# Tuning a minibinder against an Arthrobacter monooxygenase

Our target was an antibiotic biosynthesis monooxygenase from Arthrobacter: METSAYAIVHFFPGGTKDQYEASVAAAHPGEGQRPPGQIFHAAGPSDGGWRVIAIHESKESWESFRDSTLMPLLQKGVEGGFTTMPEATEIPLHNLLM

Our starting design was a 94-residue minibinder: SDEEFIKEFVKILKELKEILEKVLVKLEKELEKKGGKDKVLLNLRGRTAFLLYFITETLKSLDEKSPEYRKRFAEKQYEAVKEQIEEFKEVLGL

The target site combined strand residues such as H10 and F12, a helical stretch including R66, D67, M71, L74 and Q75, and a loop from G77 to P86. The binder faced it mainly with helices 2 and 3.

Every structure and outcome here was predicted by computation, and none came from an experiment. Each mutant was built on, and compared with, the best design so far: the baseline.

## Mutant 1

The binder bearing T to I at position 58 was predicted to engage the target more tightly than the baseline did. From helix 2, threonine had only grazed target R66 and D67, whereas isoleucine packed against both and reached M71. The extra nonpolar surface probably helped, and this became the baseline.

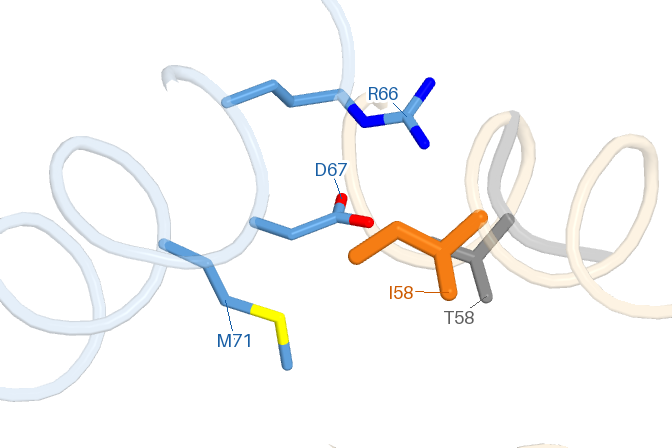
T to I at position 58, with the old side chain gray, the new one orange, and target R66, D67 and M71 blue. Here and below, any dashes link polar atoms that lie close in one sampled model; a bond that most other predictions lack is treated as absent in the text.

## Mutant 2

Y to Q at position 53, within the binding region, disfavored predicted binding. Tyrosine had hydrogen-bonded to target H10 and rested against H10, P86 and A88. Glutamine hardly reached them, suggesting that the ring's bulk mattered. Tyrosine stayed.

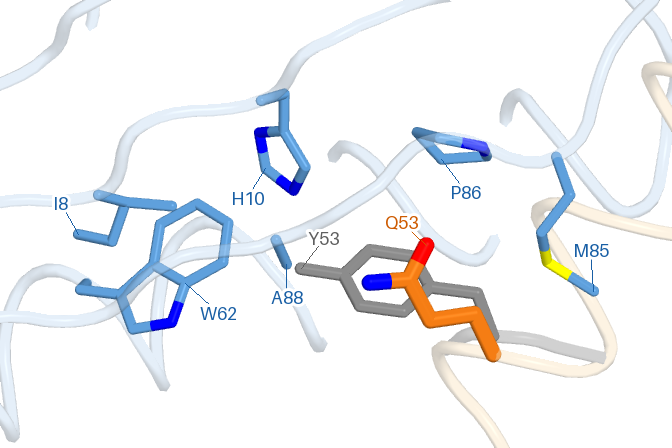
Y to Q at position 53, near target H10, P86 and A88.

## Mutant 3

Introduce I to S at position 58, and what we got was essentially no shift in predicted binding. Serine gave up isoleucine's packing but hydrogen-bonded to target D67, apparently an even trade. The baseline kept isoleucine.

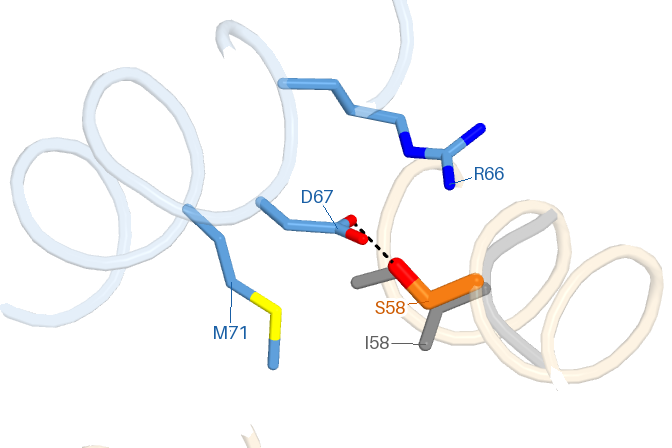
I to S at position 58, beside target R66, D67 and M71.

## Mutant 4

Consider I to E at position 58. Relative to the baseline, predicted affinity was sharply lowered. Glutamate formed a salt bridge with target R66 but sat close to the negative D67. Repulsion and lost packing plausibly outweighed the bridge, and the substitution was dropped.

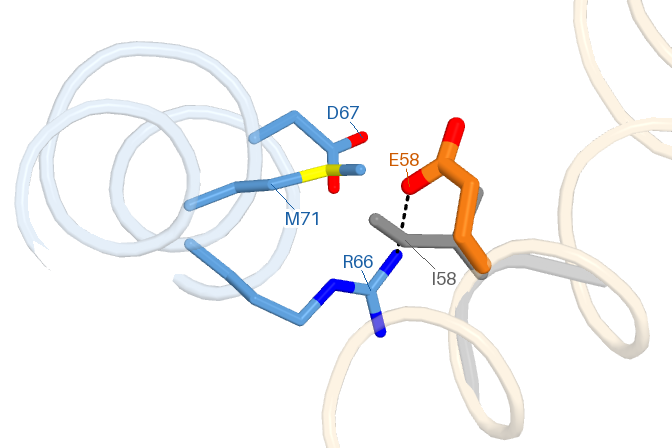
I to E at position 58, beside target R66, D67 and M71.

## Mutant 5

As a result of R to P at position 47 and Y to R at position 53, much predicted affinity was lost. Binder R47 had hydrogen-bonded to the backbone of target L74 and Q75, and binder Y53 to target H10. The mutant could not be placed reliably and was discarded. Proline may have distorted helix 2, but neither substitution was tested alone.

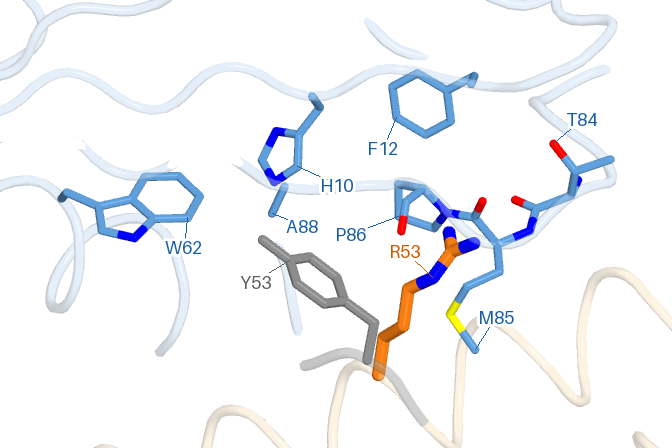
Y to R at position 53, overlaid on the earlier pose, near target H10, P86 and A88.

## Mutant 6

The binder bearing L to Q at position 52 and F to L at position 73 was modelled as engaging the target less tightly. Position 52 largely let go of target M85, while position 73, on helix 3, still leaned on target D67. Binder S61 also lost its hydrogen bond to target R66. Either substitution could have been responsible, and neither was kept.

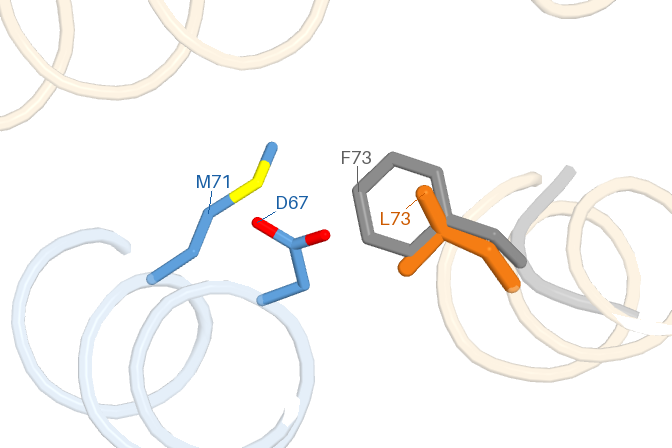
F to L at position 73, with target D67 and M71.

## Mutant 7

E to Q at position 64 together with Y to N at position 69 disfavored computed binding. Glutamine removed a negative charge near target E63, but asparagine lost tyrosine's hydrogen bond to target D67. Meanwhile, binder K65 moved its salt bridge from target E63 to D67, approaching the positive R66. Any relief seemed too small to cover those costs, so the baseline stood.

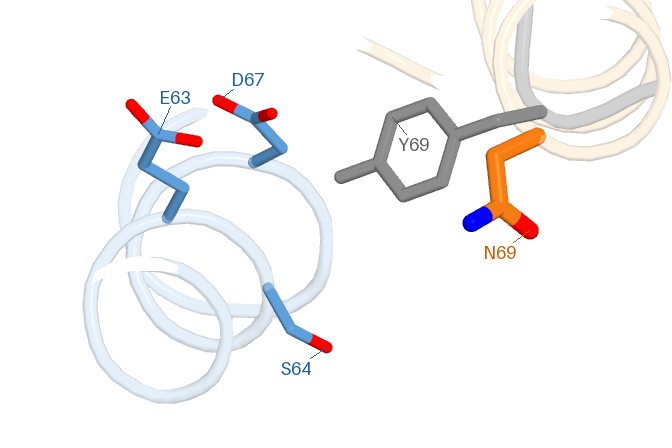
Y to N at position 69, with target E63, S64 and D67.

## Mutant 8

Introducing I to A at position 58 gave a decline in predicted binding. Alanine merely brushed target R66 and D67. It offered neither isoleucine's packing nor serine's hydrogen bond, which would explain why it fell short. Isoleucine remained.

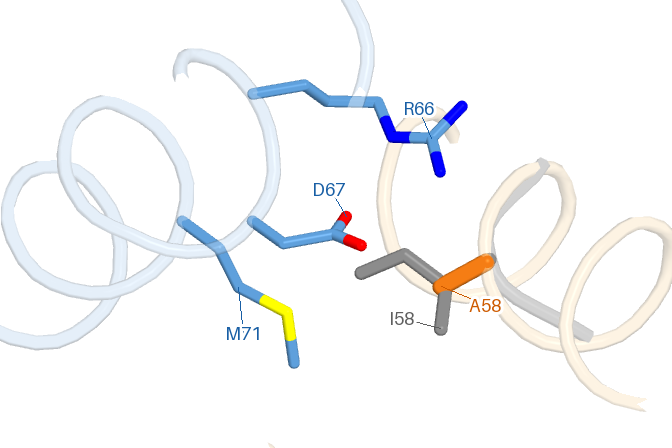
I to A at position 58, beside target R66, D67 and M71.

## Mutant 9

Consider G to E at position 46 with Q to M at position 77. Predicted affinity was greatly lowered, and no trustworthy pose emerged. Binder G46 had made a backbone-to-backbone hydrogen bond with target T83, an approach that a side chain might obstruct. Methionine could not replicate binder Q77's hydrogen bond to target Q75. The effects could not be separated, and both substitutions were dropped.

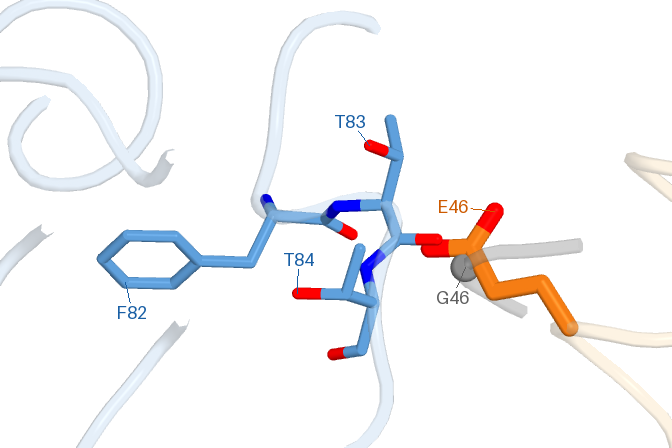
G to E at position 46, near target F82, T83 and T84.

## Mutant 10

As a result of A to I at position 49 and F to K at position 73, a great deal of predicted affinity was lost. Alanine had nestled against target M85, and phenylalanine against target D67. Crowding or the new charge might have been at fault, but without a dependable pose we could not tell. Neither went forward.

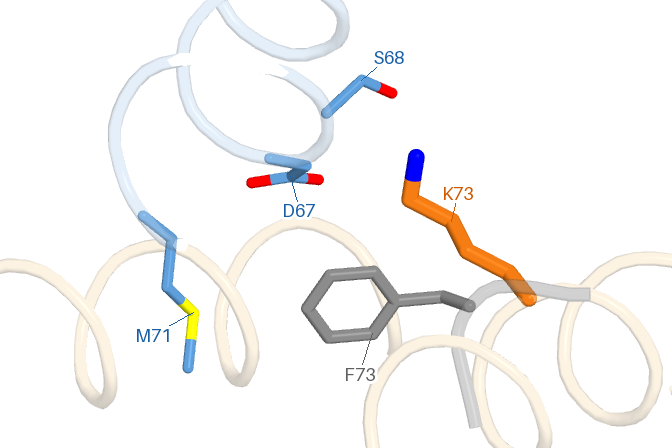
F to K at position 73, overlaid on the earlier pose, near target D67, S68 and M71.

## Mutant 11

The binder bearing A to P at position 80 was predicted to engage the target far more tightly. Both residues, on helix 3, only skimmed target Q75, so the contacts did not explain the gain. Proline often bends helices and might have adjusted this one. This became the baseline.

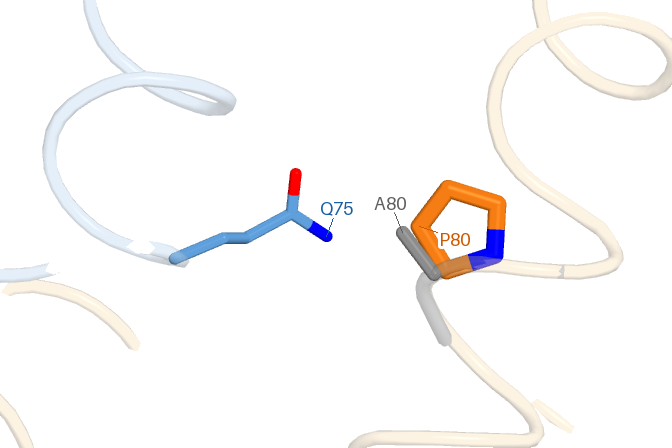
A to P at position 80, beside target Q75.

## Mutant 12

L to V at position 51, within helix 2, disfavored predicted binding. Leucine had spanned target M71, L74 and Q75, but valine held only Q75. The patch apparently needed the longer side chain, and leucine was retained.

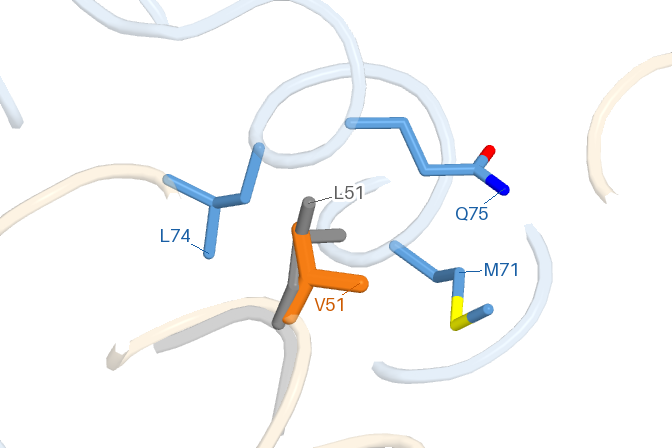
L to V at position 51, with target M71, L74 and Q75.

## Mutant 13

Introduce F to K at position 73 alone, and what we got was a steep decline in predicted binding. Lysine replaced packing against target D67 with a salt bridge, but approached the positive R66. Farther away, binder L42, N43 and R47 lost contacts with target T83, V78 and L74. As at position 58, pairing with one charge seemed to mean confronting its neighbor. Phenylalanine stayed.

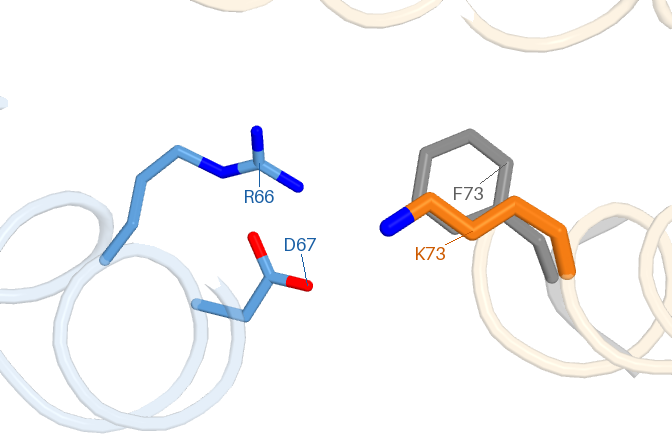
F to K at position 73, with the old binder overlaid on the new pose, near target R66 and D67.

## Mutant 14

Consider F to L at position 54 with Q to N at position 84. Relative to the baseline, predicted affinity was raised. Leucine kept target R66, L70 and L74 while releasing W62 and M71, and asparagine preserved glutamine's hydrogen bonds to target Q75. Binder I58 and F73 gained contact with target M71 as binder L51 lost it. The interface may have settled more comfortably, though neither substitution could be credited alone. Both entered the baseline.

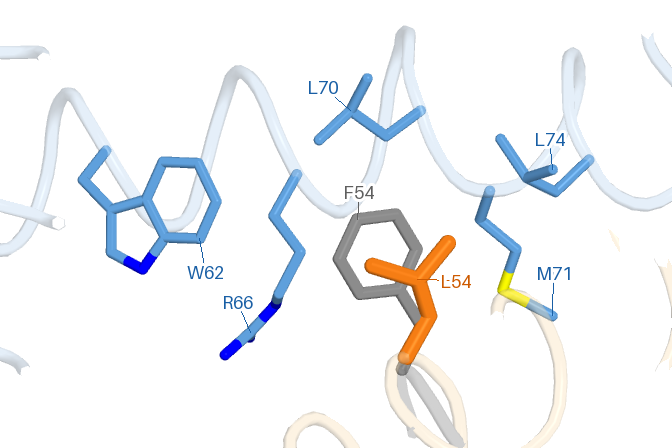
F to L at position 54, among target W62, R66, L70, M71 and L74.

## Mutant 15

As a result of Q to Y at position 77, predicted affinity was lost. Tyrosine exchanged the hydrogen bond to target Q75 for one to D67's backbone and lay against M71 and P72. Binder F73 lost its own contact with target M71. The new contacts seemed worth less than the old, so glutamine stayed.

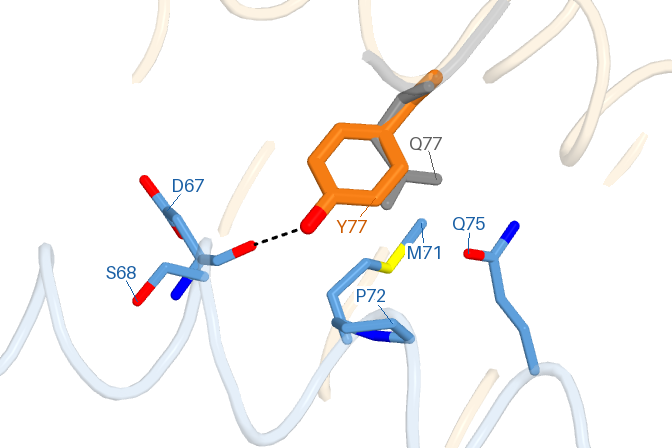
Q to Y at position 77, among target D67, M71, P72 and Q75.

## Mutant 16

The binder bearing F to A at position 50 was predicted to engage the target about as tightly as the baseline did. Alanine kept target L74 but lost F12 and P86. Binder L51 and L54 picked up target M71, perhaps compensating for the missing ring. The baseline was unchanged.

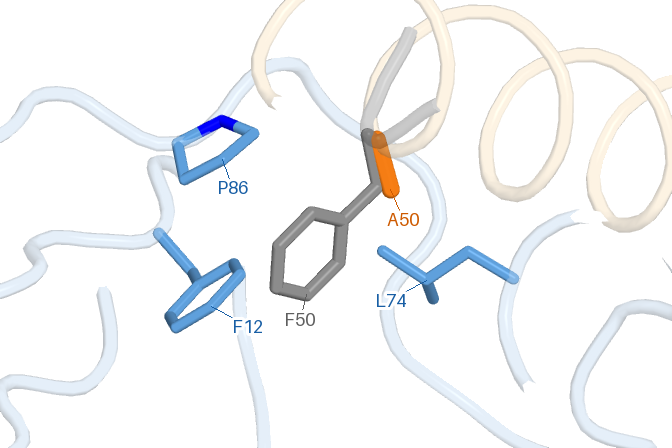
F to A at position 50, near target F12, L74 and P86.

## What this target wants

The best design was mutant 14, predicted to bind far better than the start, with a confidently modelled interface. It carried F to L at position 54, T to I at position 58, A to P at position 80 and Q to N at position 84.

Its sequence was: SDEEFIKEFVKILKELKEILEKVLVKLEKELEKKGGKDKVLLNLRGRTAFLLYLITEILKSLDEKSPEYRKRFAEKQYEPVKENIEEFKEVLGL

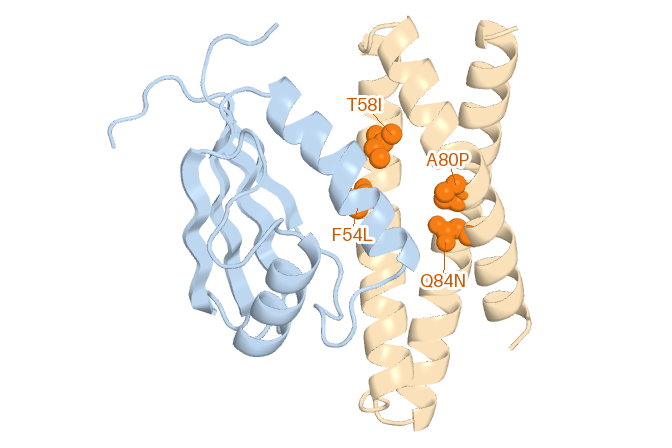
The final complex, with the target pale blue, the binder pale orange, and side chains that differ from the start as orange spheres.

So what did the predictions favor? On binder helix 2, they favored tyrosine at 53 against target H10, leucine at 51 against target L74 and Q75, and isoleucine at 58, where a hydrogen-bonding serine did about as well. The ring at 50 was dispensable.

On helix 3, they favored proline at 80, phenylalanine at 73, and amide side chains at 77 and 84 hydrogen-bonding to target Q75. Binder L54 and N84 were supported only as a pair. Binder G46, R47, A49, L52 and Y69 looked worth preserving, though they too were changed only in pairs.

The predictions argued against shortening positions 51 or 53, against alanine at 58, and against tyrosine at 77. They argued strongly against glutamate at 58 or lysine at 73, where a salt bridge to target R66 or D67 came with a like charge next door.